# Redesigning a minibinder for ribosomal protein bS6

The target is small ribosomal subunit protein bS6 from a Deltaproteobacteria bacterium.

Target sequence: MPDRRYETLVLLHPDLGEPAAKELAERVKKLIEDQGGTVGQMQEWGLRELAYVLAKQRRAFYVLFEYRSTPKALLEIERNLKLMDRVLRFVSVRQAENAPPTPPRPVAARRPEREEPEFEGAAEFEGLNEEVP

Starting binder: GREERRRRLREIFERLFREFKEKSEPDAEVYQEYAIRGLNFLLLFLEKAEDEEEKEEFLDLFMEFRRKLIEYMERQ

Backbone model:
Amino acid sequence: MPDRRYETLVLLHPDLGEPAAKELAERVKKLIEDQGGTVGQMQEWGLRELAYVLAKQRRAFYVLFEYRSTPKALLEIERNLKLMDRVLRFVSVRQAENAPPTPPRPVAARRPEREEPEFEGAAEFEGLNEEVP
Amino acid sequence: GREERRRRLREIFERLFREFKEKSEPDAEVYQEYAIRGLNFLLLFLEKAEDEEEKEEFLDLFMEFRRKLIEYMERQ
Repeated sequence: MPDRRYETLVLLHPDLGEPAAKELAERVKKLIEDQGGTVGQMQEWGLRELAYVLAKQRRAFYVLFEYRSTPKALLEIERNLKLMDRVLRFVSVRQAENAPPTPPRPVAARRPEREEPEFEGAAEFEGLNEEVP
Repeated sequence: GREERRRRLREIFERLFREFKEKSEPDAEVYQEYAIRGLNFLLLFLEKAEDEEEKEEFLDLFMEFRRKLIEYMERQ
């Protein structure tokens, strides 16, 4: 089967701390490679607020992986991600071959500062919970 | 039901995209903020999805939203 472009966003446990979060992200990269995938880029988006509580957490480290793999490899990658204790959640999306890559930014430019309106997102989720049965 | 959830998520992504366009020259950092907001809504909807077909529909909406953000940013 031919390989396809995928993007997987991974949310890591906030208690890890930056060094351990980076180590876990490298383990995910190795997992992708071990399943025969080719990682085009890995972007660490840093520790960010969540709009709702996920696994008793209000924050997560976000890491983006853009890679190529077969669909079978993707299933194995996701199966293994489910087994990783400090991976809170992940979402994979198949990308069109001509889709532009996600623009990178330097890791050093991502200082841990308050940069997002956390309360605005929470209000939207509260109303949504009543509308999504 | 299913149609209402799909319409609701599409409306959320459309609103987020309008807000994104209102930023003066959005860059990668602004993109990340809005991608994360969209992801958080997607995760909530995925928890409510009734089957795999509905999950795929939500993922398609998110992919379209992501693409719109990046394409707009590149034209800047």

All structures and binding effects here are computed rather than measured, so they may be mistaken.

## E29W+F41L

In the starting binder, our first parent, E29 forms a salt bridge with target R105, and F41 rests against target E124, F125 and L128. With both changed, predicted binding is weaker.

W29 reaches target P106, A109 and R111, while L41 meets only target G121. Losing the charge pair, the aromatic packing or both could be responsible.

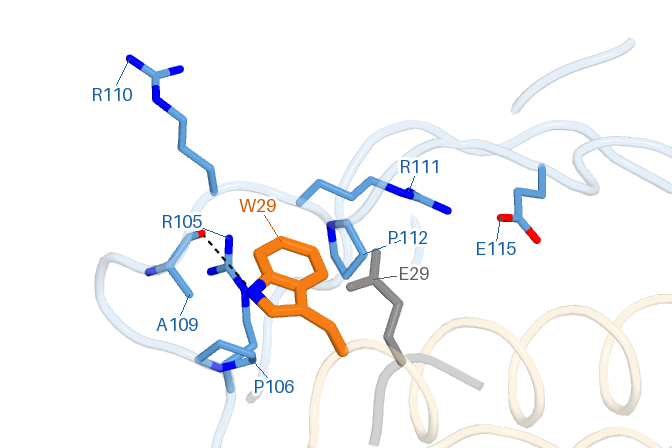
E29W near target R105, P106, A109 and R111, with the old side chain gray, the new one orange and target residues blue. In every panel, a dashed line is a polar contact in that particular model; the text counts only contacts that most of the models share.

## E19I+L42W

Binder E19 has no consistent target partner, and L42 just grazes target V91. Computed binding goes down sharply.

The variant cannot be placed reliably on the target. Tryptophan may be too large for position 42, but its effect cannot be separated from that of E19I.

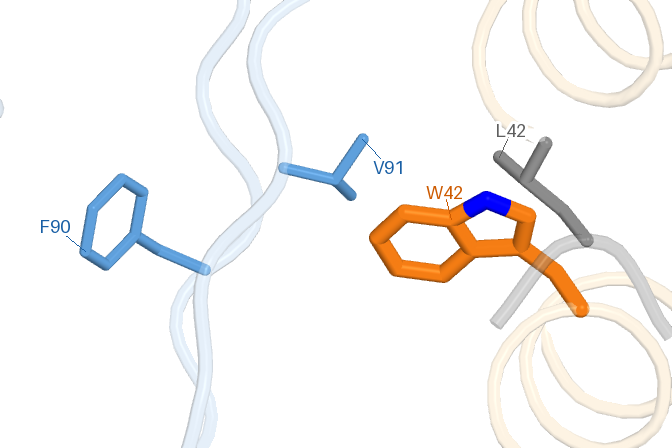
L42W beside target F90 and V91.

## N40V

On the binder's second helix, N40 hydrogen-bonds to target Y62 and the backbone of A51, and also touches target F125. Valine here is expected to hurt.

V40 only skims target L50, A51, Y52 and Y62. Although similar in size to asparagine, its side chain cannot form hydrogen bonds, which probably explains the loss.

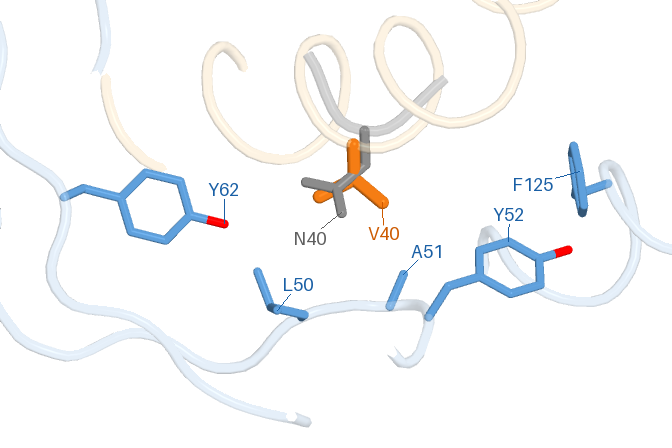
N40V among target L50, A51, Y52 and Y62.

## A28K

The binder's small A28 sits against P103 in a target loop. With lysine in its place, predicted binding is much weaker.

No dependable bound structure emerges. A long, positive side chain may fit poorly beside this proline-rich loop, which carries its own positive charge at R105.

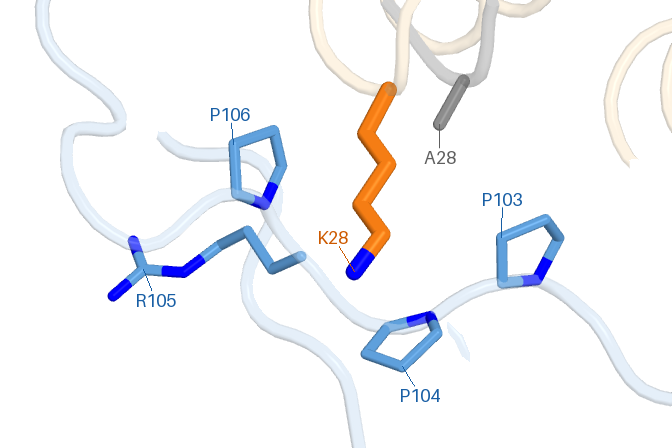
A28K beside the target loop from P103 to P106.

## I36M+E47R

Binder I36 nestles among target W45, R48 and Y62, while E47 brushes target Y52. The modelled interface deteriorates severely.

The binding geometry is too uncertain to read. Flexible methionine may fill the site less well than branched isoleucine, or the new arginine may repel target R89.

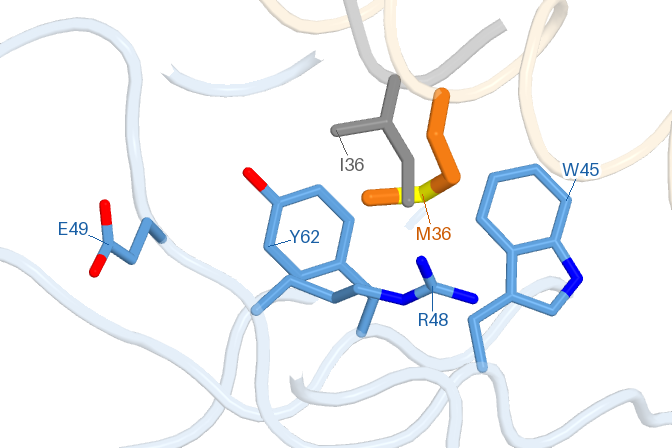
I36M among target W45, R48 and Y62.

## R15Y+E19Q

On the binder's first helix, R15 forms a salt bridge with target E124, and E19 lacks a regular contact. Replacing them is expected to hurt a great deal.

Y15 makes only glancing contact with target F125, Q19 finds no partner, and binder N40 loses its hydrogen bond to target A51. The missing salt bridge is a plausible cause, though E19Q may contribute.

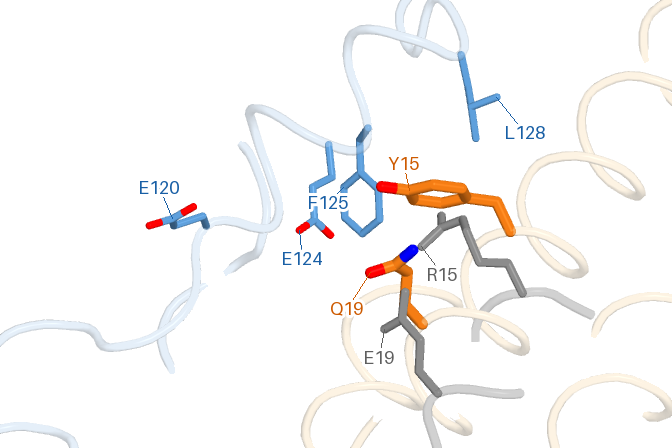
R15Y and E19Q with target E120, E124, F125 and L128.

## E19D+A28P

This variant shortens the binder's unengaged E19 and replaces A28, the neighbour of target P103, with proline. Computed binding falls steeply.

P28 touches target P103 and P106, and D19 stays unengaged. Binder E29 loses its salt bridge to target R105, and binder M73 leaves target P103. Proline's rigid backbone may shift the start of the second helix, although that change is not tested alone.

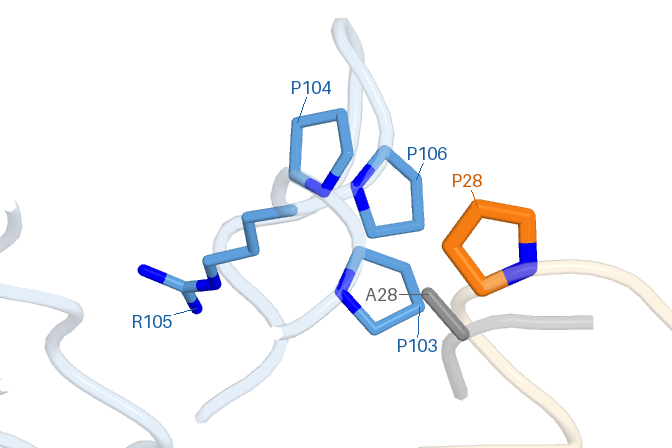
A28P near target P103, R105 and P106.

## R5W+A28Y

Binder R5 lies against target V132, and A28 against target P103. With aromatic rings at both positions, predicted binding is far weaker.

W5 contacts target L128, V132 and P133. Y28 hydrogen-bonds to target Q43 and W45 and leans on R105 and P106. However, binder Y31, L39 and F62 lose contact with target W45, V91 and L9, respectively. The new contacts at the edges may come at the expense of central packing.

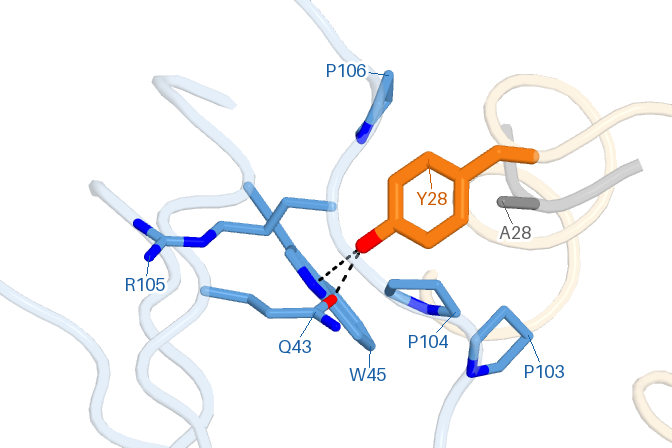
A28Y with target Q43, W45, R105 and P106.

## L44Q

Binder L44 makes hydrophobic contact with target F125 and L128. Swapping in polar glutamine leaves computed binding about level, and the parent is kept.

Q44 settles against target Y52 instead, which may compensate for the lost packing.

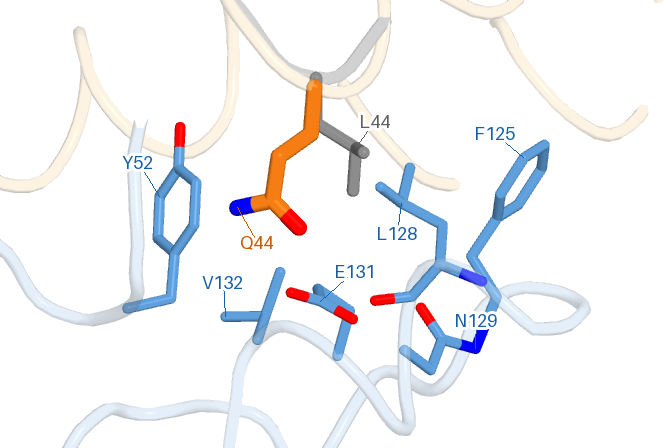
L44Q with target Y52, F125 and L128.

## I12W+L46W

Binder I12 touches target L128, while L46 sits at the fringe of target R89 and V91. When both become tryptophan, the modelled interface deteriorates badly.

There is no trustworthy placement to inspect. The large rings might crowd the target or disturb the binder's own helix packing.

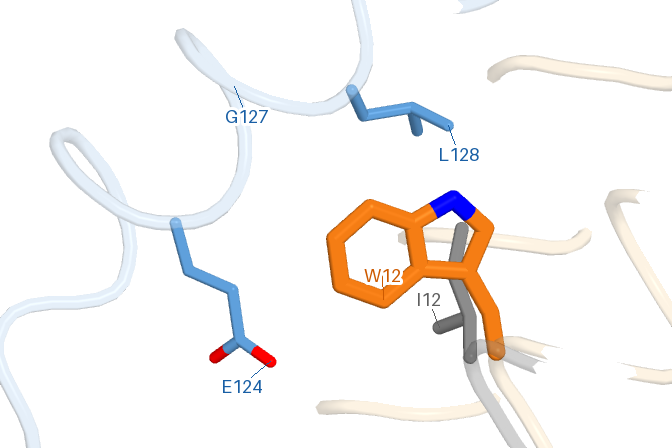
I12W near target E124, G127 and L128.

## R8F

R8, on the binder's first helix, only just reaches target L128 and E131. Computed binding goes down with phenylalanine.

F8 does rest on target L128, but binder N40 loses its hydrogen bond to target A51 and its contact with target F125. The local gain may not repay that disturbance or the removal of a positive charge near the target's acidic tail.

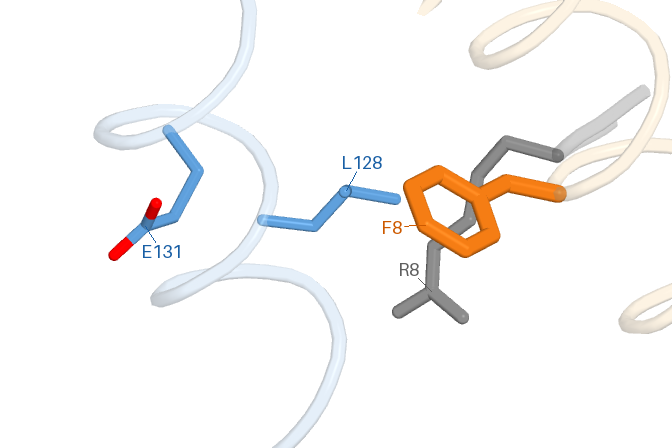
R8F beside target L128 and E131.

## Q32E+F41H

Binder Q32 lies on target W45 and hydrogen-bonds to target R48 and R105. Binder F41 contacts target E124, F125 and L128. The pair of changes makes predicted binding much weaker.

E32 forms salt bridges with both arginines, but binder E29 loses its own to target R105, and H41 touches only target G121. The binder's glutamates may compete for R105, or the loss of phenylalanine packing may dominate.

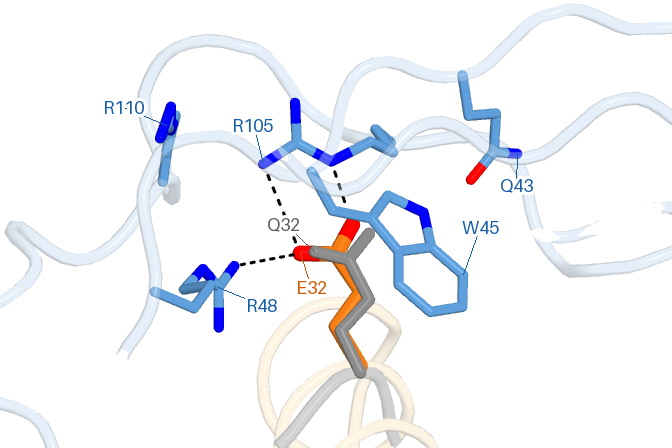
Q32E with target W45, R48 and R105.

## E19I+E74M

Binder E19 makes no lasting target contact, while E74, on the third helix, touches target P100. Making both hydrophobic is expected to hurt severely.

The complex is too uncertain for contacts to explain why. Every variant that alters E19 fares much worse, hinting at a role within the binder, but each also carries a second change.

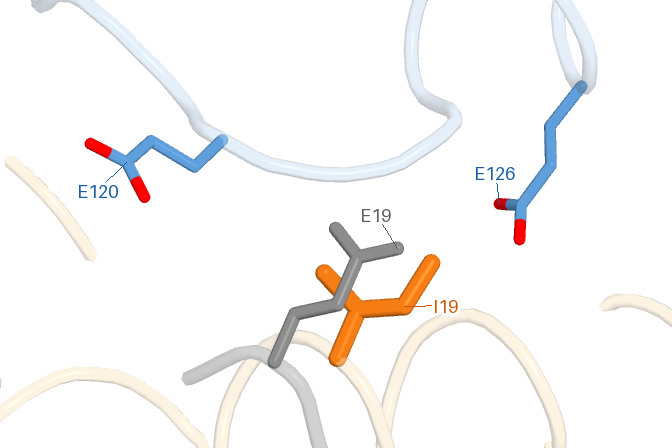
E19I with target E120 and E126.

## Q32I+E47D

The parent is still the starting binder, with Q32 touching target W45 and hydrogen-bonding to R48 and R105, and E47 grazing target Y52. Computed binding goes up, and this variant becomes the parent.

I32 gives up the hydrogen bonds and lies against target W45 and R105. The shorter D47 forms a salt bridge with target R89, and binder F62 gains contact with target V93. Hydrophobic cover for the tryptophan, a better-placed negative charge or both could account for the gain.

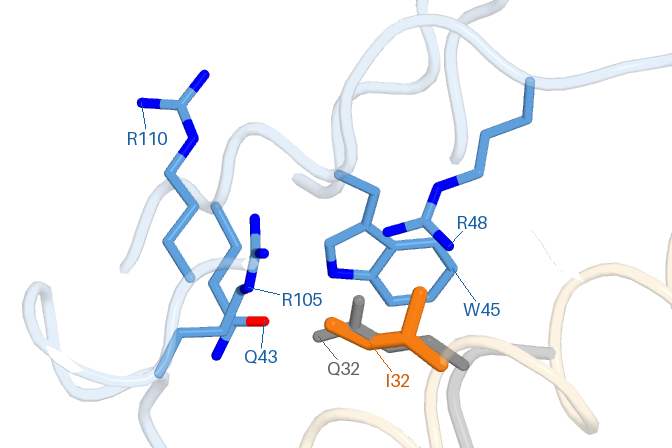
Q32I with target W45, R48 and R105.

## F41Y+R67W

In the new parent, F41 touches target E124 and F125, and R67 hydrogen-bonds to target N98. Predicted binding is essentially unchanged, so neither change is carried forward.

Y41 keeps target F125 and hydrogen-bonds to the backbone of target G121. W67 spreads over target A96, N98, A99 and P100. Losses elsewhere, including binder L44's contact with target L128, may offset these additions.

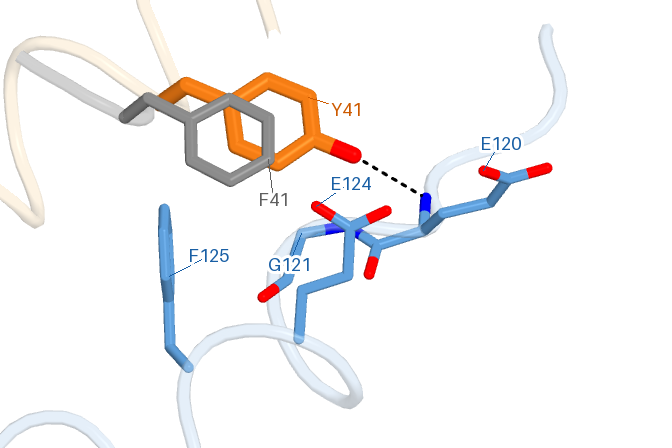
F41Y near target G121, E124 and F125.

## L39Y

Binder L39 faces the target's strands, touching L9, Y62 and V91. With tyrosine, the modelled interface improves, and the change is kept.

Y39 retains target L9 and V91, trades Y62 for W45 and L64, and hydrogen-bonds to target E7. Tyrosine probably suits this site because its ring covers a hydrophobic patch while its hydroxyl reaches an acid at the edge.

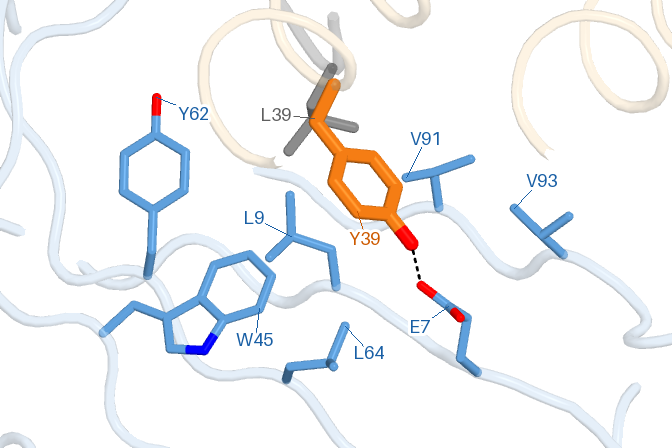
L39Y among target E7, L9, W45, L64 and V91.

## What bS6 wants from a binder

The best design carries Q32I+L39Y+E47D, and its predicted binding is far stronger than the starting binder's.

Final binder: GREERRRRLREIFERLFREFKEKSEPDAEVYIEYAIRGYNFLLLFLDKAEDEEEKEEFLDLFMEFRRKLIEYMERQ

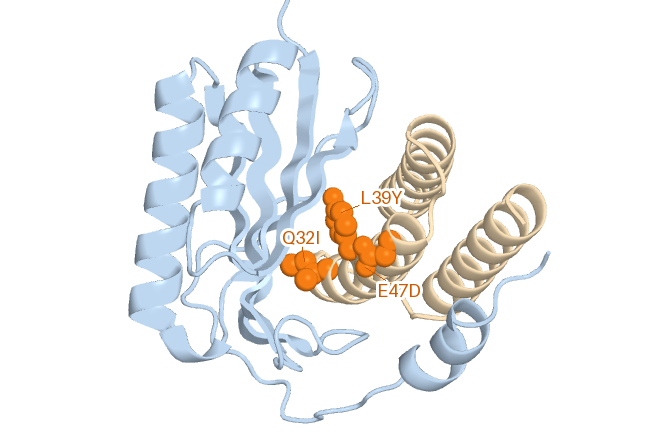
The final complex, with the target pale blue, the binder pale orange and the changed side chains as orange spheres.

The predictions favor a second helix that lays hydrophobic side chains across the target's strands. Binder I32, A35 and I36 cover target W45, while Y39 combines packing with a hydrogen bond to target E7. Position 40 appears to need a hydrogen-bonding side chain such as asparagine. Phenylalanine or tyrosine looks safest at 41, whereas 44 tolerates glutamine.

Around that core, the favored design matches charges: binder R15 with target E124, binder E29 with target R105, binder D47 with target R89, and binder R66 with target E7 and E66. The support for D47 and I32 applies to them as a pair.

The predictions argue for keeping binder position 28 small and against phenylalanine at 8. Less directly, they discourage replacing E19 or putting tryptophan at 12, 42 or 46. Above all, they disfavor extra contacts at the rim that cost existing packing, hydrogen bonds or salt bridges.